# Shaping a minibinder for the lactose-specific EIIA component

The target is the bacterial PTS system lactose-specific EIIA component.

Target sequence: MNTPTIDTEEISFQIITCAGDALSKMHQALACSKEKQFSEAARFMQEANASLNEGHNSHTRLLVAESEGACASYSTLLAHAQDSLMNALLAHTLFQEFIEIYQQLHGAHDESFNVNAS

Starting binder sequence: QSFEEINKEELRLIVRVLEGTIADVPDDPELQQALRDFRAVVRMMTVLGPGDPEAQEAMRRALAGLARVRREKQ

Backbone model:
């Protein structure tokens, strides 16, 4: 059975879905950080990273299919899927900085009773 | 419907989160400024696209600045 063509649009939707899942997880991580739940925030960021890796792997599968002659067409949808993945990668980096800020705020907030300031 | 608009909404979400974080650090003007600088870069990316070389350079610089200011607060 021939692979029913690697459908560029289907892969593009998978990439967009992965990027959206990652953004959702990052938003949950931030909410956890605002409530001092930093272990949960880290877990959500790891899950977001896993979603981003899945999106990256989907894109890689498209490139392999192209090299094997099973490539479907190029499409504007793929370009937007790549932009979504890029936006989500940017967000992951930024949200990690946001989480660090909230950790420092809660550490600075605690510093008036904090033994580390001894 | 428009995927270009979806990409812009993703960046607008990031801007909204930046604005909330700025509001949450009212007593830290240096950190606020670093966050505002980053917000300006995200807005630039919305207009120019994430692949634009000037946007990428500005992003790298703004991220390094934010990380430096944050780390100095440890």

Every structure and effect on binding here is a computed estimate, presumably reasonable but never measured.

## Along the binder's first helix

Would E10T+G20L be a gain or a loss for binding? Binder Glu10 rests against target Leu23 and hydrogen-bonds to Ser84 and Asn87, while binder Gly20 only grazes target Tyr102.

Prediction: A large loss. The candidate has no reliable placement on the target. Threonine may be too short to make glutamate's hydrogen bonds, though the added leucine could also be responsible.

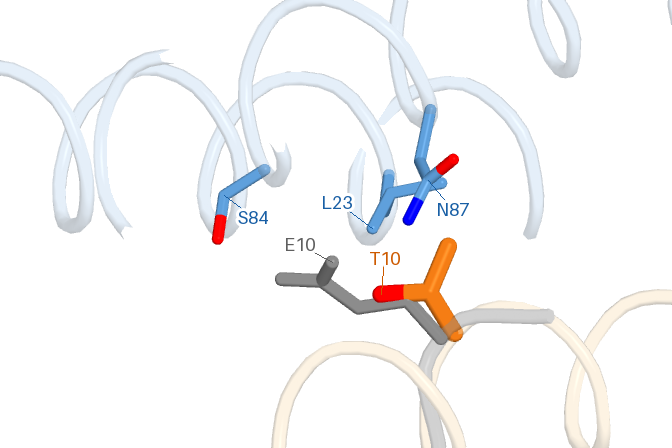
E10T, with the old side chain in gray, the new one in orange, and target Leu23, Ser84 and Asn87 in blue. Throughout, dashed lines are the polar contacts of just the one model drawn; a bond that most other predictions lack is treated as absent in the text.

Should we worry that L11N+R70Y might wreck binding? Binder Leu11 lies against target Asn87. Arg70, on the binder's third helix, forms a salt bridge with target Glu97 and touches Glu100 and Ile101.

Prediction: Yes, binding is expected to worsen sharply. No trustworthy complex emerges. Losing either leucine's nonpolar surface or the positive charge beside the target's glutamates could explain this.

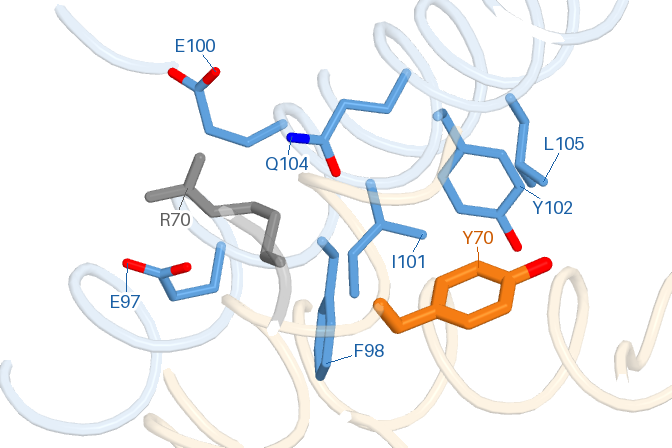
R70Y, overlaid on the parent's pose, near target Glu97, Glu100 and Ile101.

Does L11H+M45Y disrupt association with the target? Binder Leu11 meets target Asn87, whereas Met45, on the binder's second helix, makes no lasting contact.

Prediction: Yes, association is weakened. Both new side chains hydrogen-bond to target Asn87, but binder Asn7 loses its hydrogen bonds to target His80, and binder Glu10 its bond to target Ser84. The new bonds may come at the expense of a better polar network.

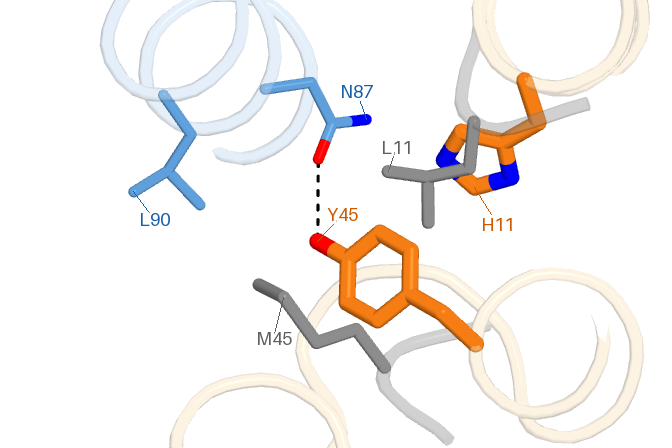
L11H+M45Y beside target Asn87 and Leu90.

Would the binder bind better or worse after F3Y+L11V? Binder Phe3 nestles among target Phe13, Ile16, Leu77 and His80, and binder Leu11 touches target Asn87.

Prediction: Much worse, apparently. The binder cannot be placed with confidence. Tyrosine may bring a hydroxyl into a largely nonpolar patch, or valine may suit the helix poorly.

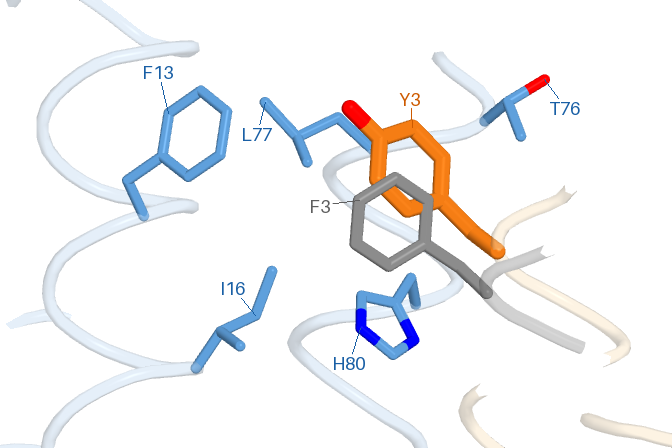
F3Y among target Phe13, Ile16, Leu77 and His80.

## Around target Phe95, Phe98 and Tyr102

Hypothetically, would L18I make binding worse or better? Leu18, on the binder's first helix, leans on target Phe98.

Prediction: Better, and L18I enters the parent sequence, the running best on which candidates are built. Ile18 still meets target Phe98. Binder Arg70 gains a salt bridge to target Glu100, while binder Phe3 and Glu10 lose target Phe13 and Ser84, respectively. A subtle repositioning is plausible, but the contacts do not clearly explain the gain.

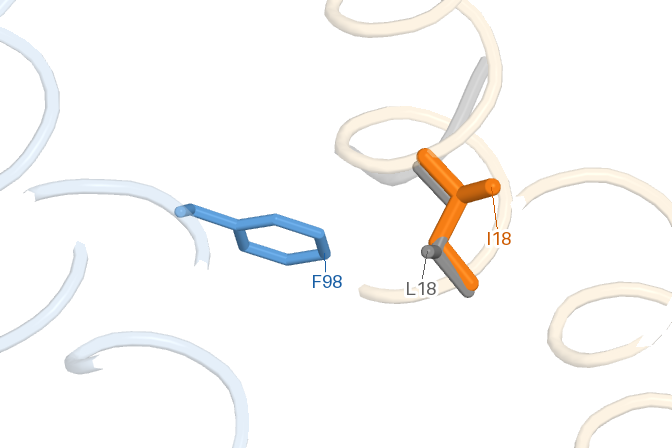
L18I against target Phe98.

Would E10N+D24M be a gain or a loss? Binder Glu10 now touches target Leu23 and hydrogen-bonds to Asn87, and binder Asp24 hydrogen-bonds to target Tyr102.

Prediction: A large loss, with no dependable bound arrangement. Asparagine has less reach than glutamate, and methionine is a poor substitute for aspartate as a hydrogen-bond acceptor, so either polar anchor may fail.

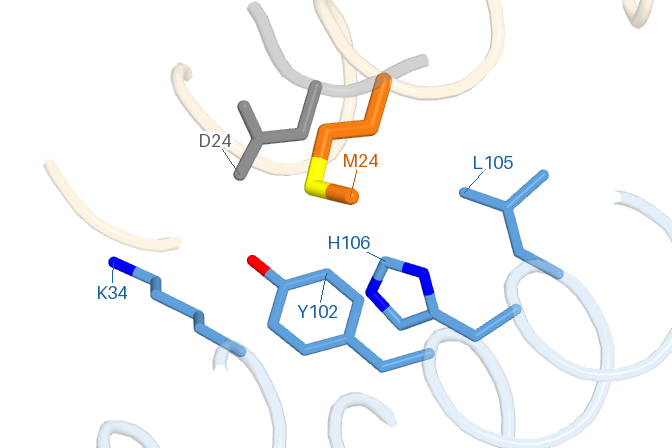
D24M near target Lys34, Tyr102, Leu105 and His106.

Is there reason to fear that L35W might wreck binding? Leu35, on the binder's second helix, just brushes target Phe98 and Ile101.

Prediction: Yes, binding should be far weaker. The candidate finds no convincing position on the target. Light contact need not mean spare room, and tryptophan probably crowds the interface or the binder's own helices.

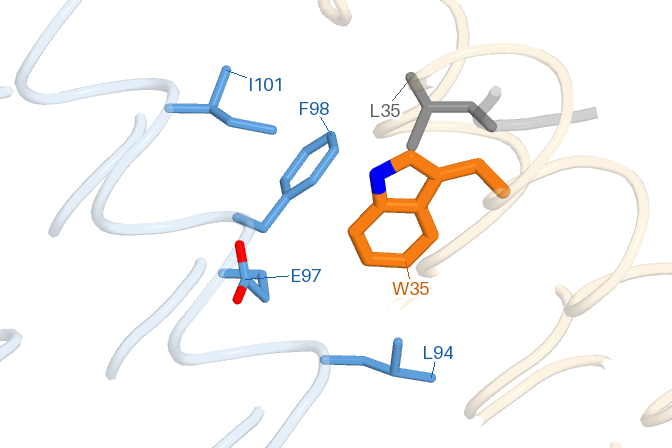
L35W near target Leu94, Glu97, Phe98 and Ile101.

Does V17I disrupt association? Binder Val17 sits against a hydrophobic cluster of target Leu30, Phe95 and Phe98.

Prediction: Yes, association is severely disrupted. Ile17 keeps those neighbors and reaches target His27, while binder Asn7 picks up target Asp83 and binder Leu66 picks up target Ile101. These added contacts do not explain the decline, but the larger side chain may overfill a tight site.

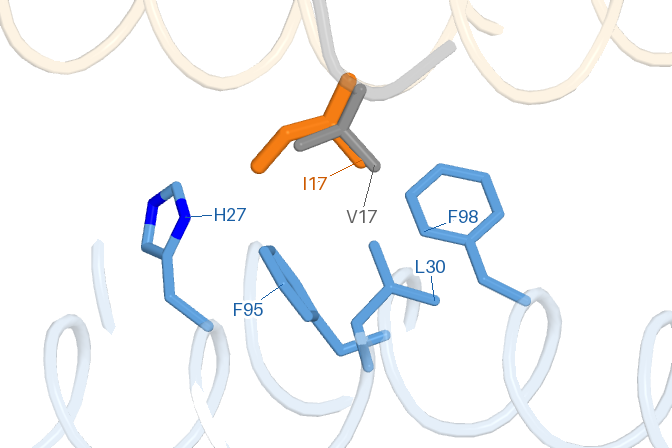
V17I among target His27, Leu30, Phe95 and Phe98.

Would binding be better or worse after L13I+V25A? Binder Leu13 skims target His27, and Val25, in the loop after the binder's first helix, rests on target Leu105.

Prediction: Worse, apparently. Ile13 remains peripheral, and Ala25 only grazes target Ile101 and Leu105. Binder Thr21 and Leu31 lose target Ile101, although packing on target Phe98 increases. Reduced nonpolar coverage by the loop is a plausible cause, but L13I may contribute.

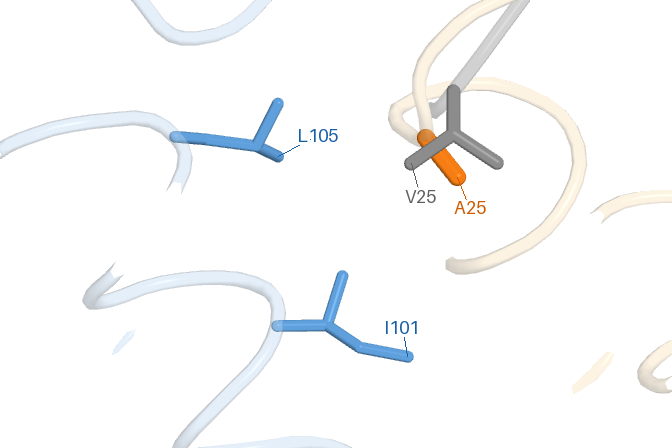
V25A beside target Ile101 and Leu105.

Hypothetically, would I14T+F38R make binding worse or better? Binder Ile14 lightly contacts target Ala91, Leu94 and Phe95, while Phe38, on the binder's second helix, presses on target Leu94.

Prediction: Far worse. No credible complex results. Both substitutions bring polar groups toward a hydrophobic surface, where they would probably shed water without finding partners.

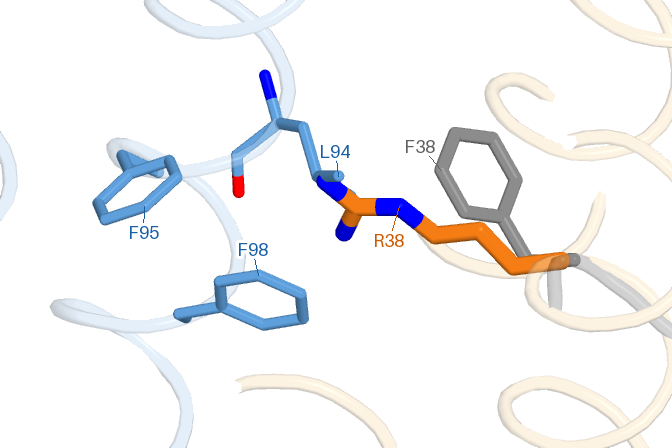
F38R, overlaid on the parent's pose, near target Leu94, Phe95 and Phe98.

## The ends of the interface and the surface between

Would F3N+Q56V be a gain or a loss? In the parent sequence, binder Phe3 contacts target Ile16, Leu77 and His80. Gln56, on the binder's third helix, scarcely reaches target Met86.

Prediction: A loss. Asn3 retains only target His80, and Val56 has no stable partner. Binder Arg70 gains a hydrogen bond to target Gln104, but the nonpolar packing lost at position 3 may outweigh it.

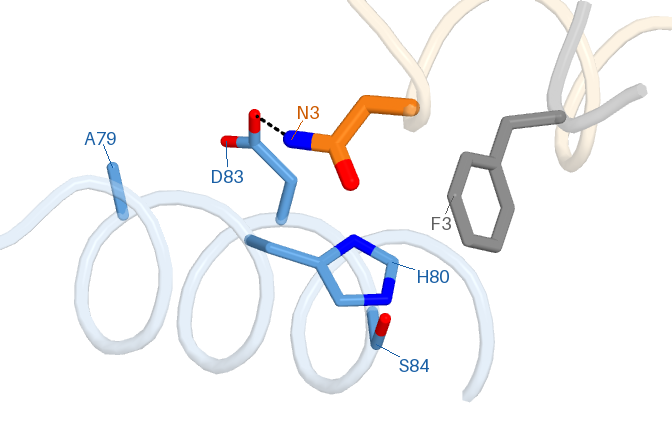
F3N, with the parent overlaid on the new pose, near target Ala79, His80, Asp83 and Ser84.

Should we worry that V17A+K73F might wreck binding? Binder Val17 contacts target Leu30, Phe95 and Phe98, while Lys73, at the end of the binder's third helix, brushes target Gln104.

Prediction: No, binding should be greatly enhanced, and both substitutions join the parent sequence. Ala17 touches only target Phe95. Phe73 lies on target Leu105 and makes a backbone hydrogen bond with Gln104. Binder Glu10 regains target Ser84 and binder Ile14 settles on target Ala91, though binder Thr21 and Leu31 leave target Ile101. A smaller residue at position 17 may let the helix seat better, which fits the V17I result, but this candidate cannot separate the two substitutions.

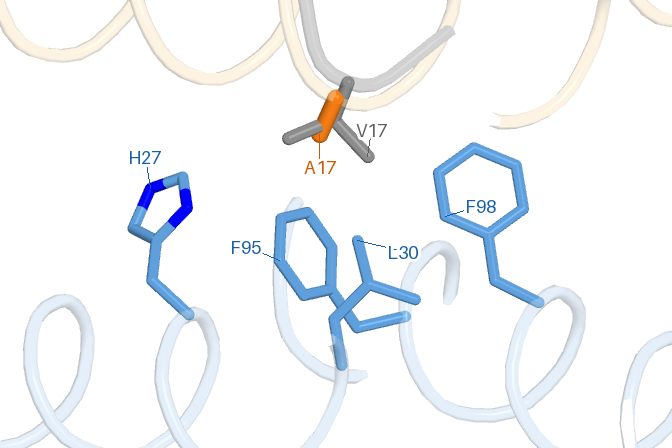
V17A among target His27, Leu30, Phe95 and Phe98.

Does F73R disrupt association? Binder Phe73 covers target Leu105 and shares a backbone hydrogen bond with Gln104.

Prediction: No, association is essentially unaffected, and the parent sequence keeps Phe73. Arg73 merely grazes target Gln104, and binder Pro26 loses target Leu105. Meanwhile binder Thr21 and Leu31 recover target Ile101, with Thr21 also reaching target Tyr102. The ring appears dispensable, which points indirectly to V17A as the source of the preceding gain.

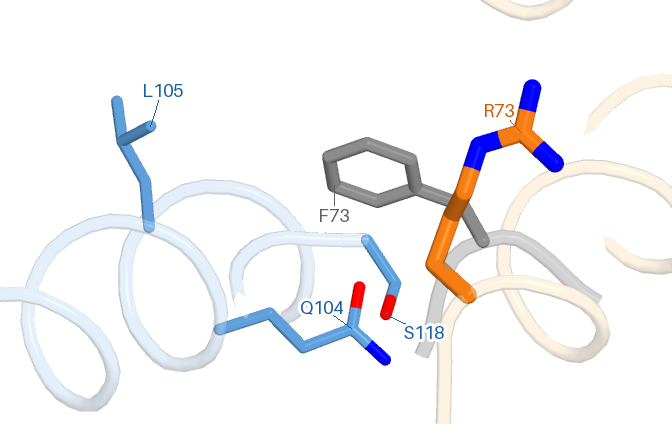
F73R near target Gln104 and Leu105.

Would the binder bind better or worse after F3D+P50L? Binder Phe3 meets target Ile16, Leu77 and His80, and Pro50, in a binder loop, meets target Asp83 and Met86.

Prediction: Worse, it seems. Asp3 keeps only target His80, and Leu50 trades target Met86 for Asn87. Binder Glu10 loses its hydrogen bond to target Asn87 and its packing on Ser84, and binder Phe38 loses target Leu90. A charge may suit the nonpolar patch poorly, or leucine may disturb the polar network.

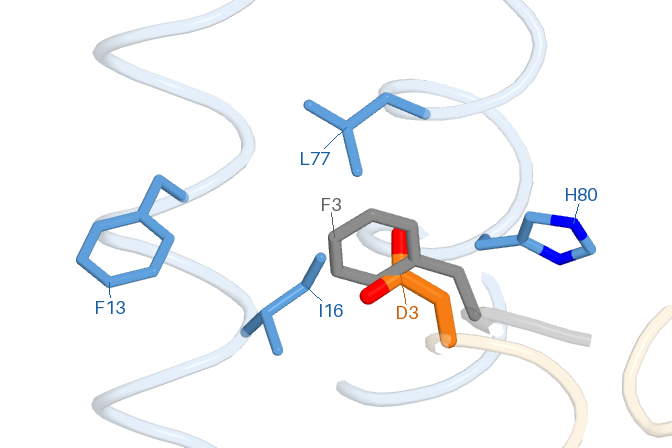
F3D among target Phe13, Ile16, Leu77 and His80.

Hypothetically, would L13G+F38I make binding worse or better? Binder Leu13 hardly contacts target His27, while binder Phe38 lies across target Leu90 and Leu94.

Prediction: Better, and both substitutions are carried forward. Gly13 stays marginal, Ile38 keeps only target Leu94, and binder Pro50 gains target Asn87. Less bulk may allow a closer fit while position 38 stays hydrophobic, but neither substitution can be credited alone.

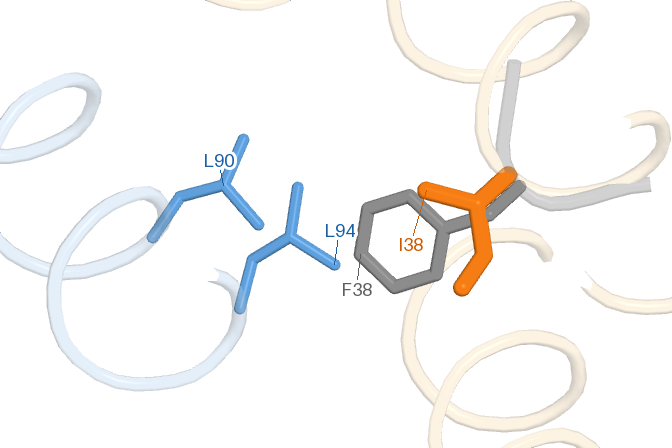
F38I beside target Leu90 and Leu94.

Would F3P be a gain or a loss? Binder Phe3 now touches target Phe13, Ile16, Leu77 and His80.

Prediction: Neither one, so Phe3 stays. Pro3 holds on to target Leu77 and His80. Proline is often tolerated at the start of a helix, and its nonpolar ring may cover enough of this patch.

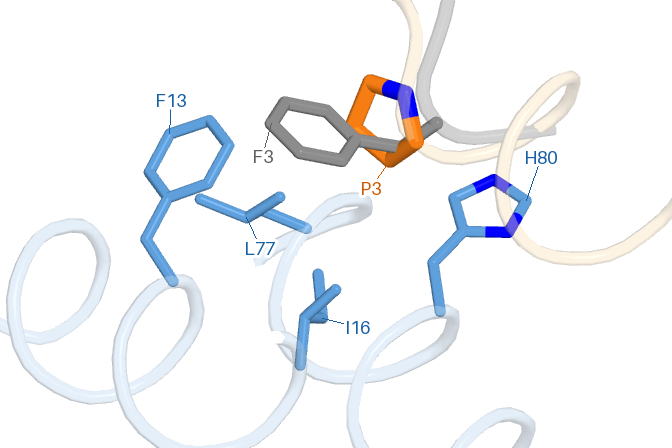
F3P among target Phe13, Ile16, Leu77 and His80.

Is there cause for concern that V25I might wreck binding? Binder Val25 rests on target Leu105.

Prediction: No, it seems to leave binding alone, and Val25 is kept. Ile25 only skims target Ile101 and Leu105, and binder Glu4 loses target His80. Looser contact with Leu105 thus appears tolerable, so it may not by itself explain the L13I+V25A result.

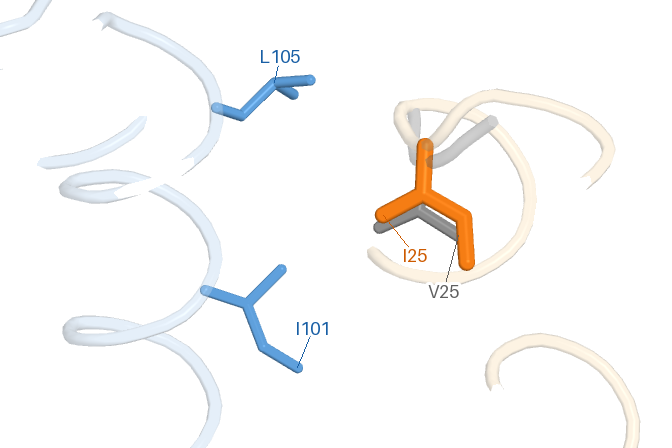
V25I beside target Ile101 and Leu105.

Does E4H+Q74L disrupt association? Binder Glu4 lies against target His80, and the binder's terminal Gln74 just reaches target Gln104.

Prediction: No, association is about the same, and neither substitution is adopted. His4 maintains the contact with target His80, and Leu74 sits more fully on target Gln104. These edge positions are probably too exposed to matter much.

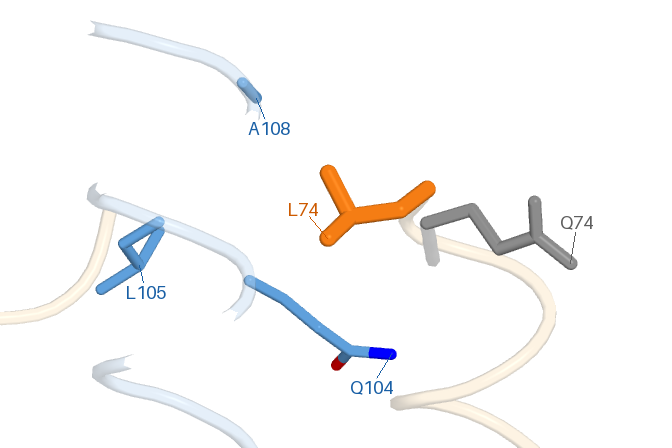
Q74L near target Gln104, Leu105 and Ala108.

Would binding be better or worse after F3M+L35M? Binder Phe3 contacts target Phe13, Ile16, Leu77 and His80, and binder Leu35 now rests on target Phe98.

Prediction: Neither, it should be similar, and the parent sequence stands. Met3 keeps all those neighbors except target Phe13, and Met35 still meets target Phe98. Binder Thr21 gains target Tyr102, while binder Arg70 loses its salt bridge to target Glu100. Flexible, nonpolar methionine probably adapts to both sites, as rigid tryptophan seemingly cannot at position 35.

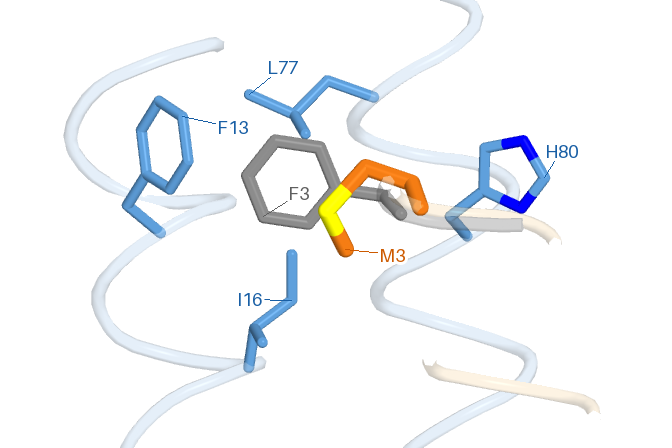
F3M among target Phe13, Ile16, Leu77 and His80.

## The whole interface

The best design carries L13G+V17A+L18I+F38I+K73F and is predicted to bind far better than the starting sequence, with a confidently modelled interface.

Final binder sequence: QSFEEINKEELRGIVRAIEGTIADVPDDPELQQALRDIRAVVRMMTVLGPGDPEAQEAMRRALAGLARVRREFQ

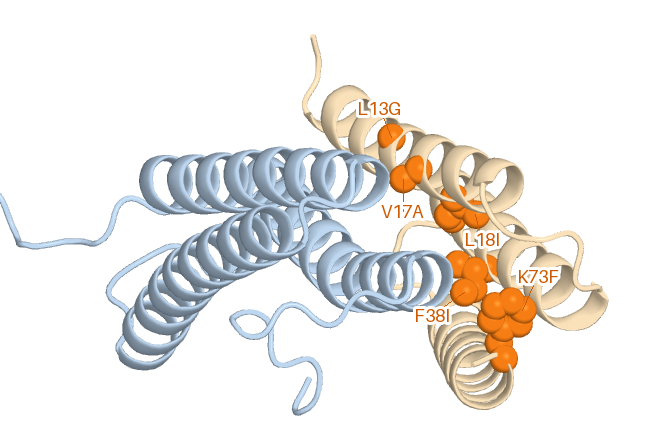
The final complex, with the target in pale blue, the binder in pale orange and the substituted side chains as orange spheres.

The predictions favor nonpolar side chains of modest size against the target's hydrophobic stretch of Ala91, Leu94, Phe95 and Phe98. The binder supplies Ile14, Ala17, Ile18, Leu35 and Ile38, with its Met59 and Leu63 extending coverage to target Leu90 and Thr93. Fit seems to matter more than added contact.

They also favor keeping the polar anchors around that stretch: binder Asn7 with target His80 and Ser84, binder Glu10 with target Ser84 and Asn87, binder Asp24 with target Tyr102, and binder Arg70 with target Glu97 and Glu100. None is varied alone, so their individual worth is inferred. At binder position 3, phenylalanine, proline and methionine all appear to serve, while positions 4, 73 and 74 show some latitude.

The clearest things to avoid for predicted binding are isoleucine at binder position 17 and tryptophan at 35, both probably too bulky. Paired substitutions also argue, less directly, against replacing binder Leu11 or placing polar or charged side chains at positions 3, 14 and 38.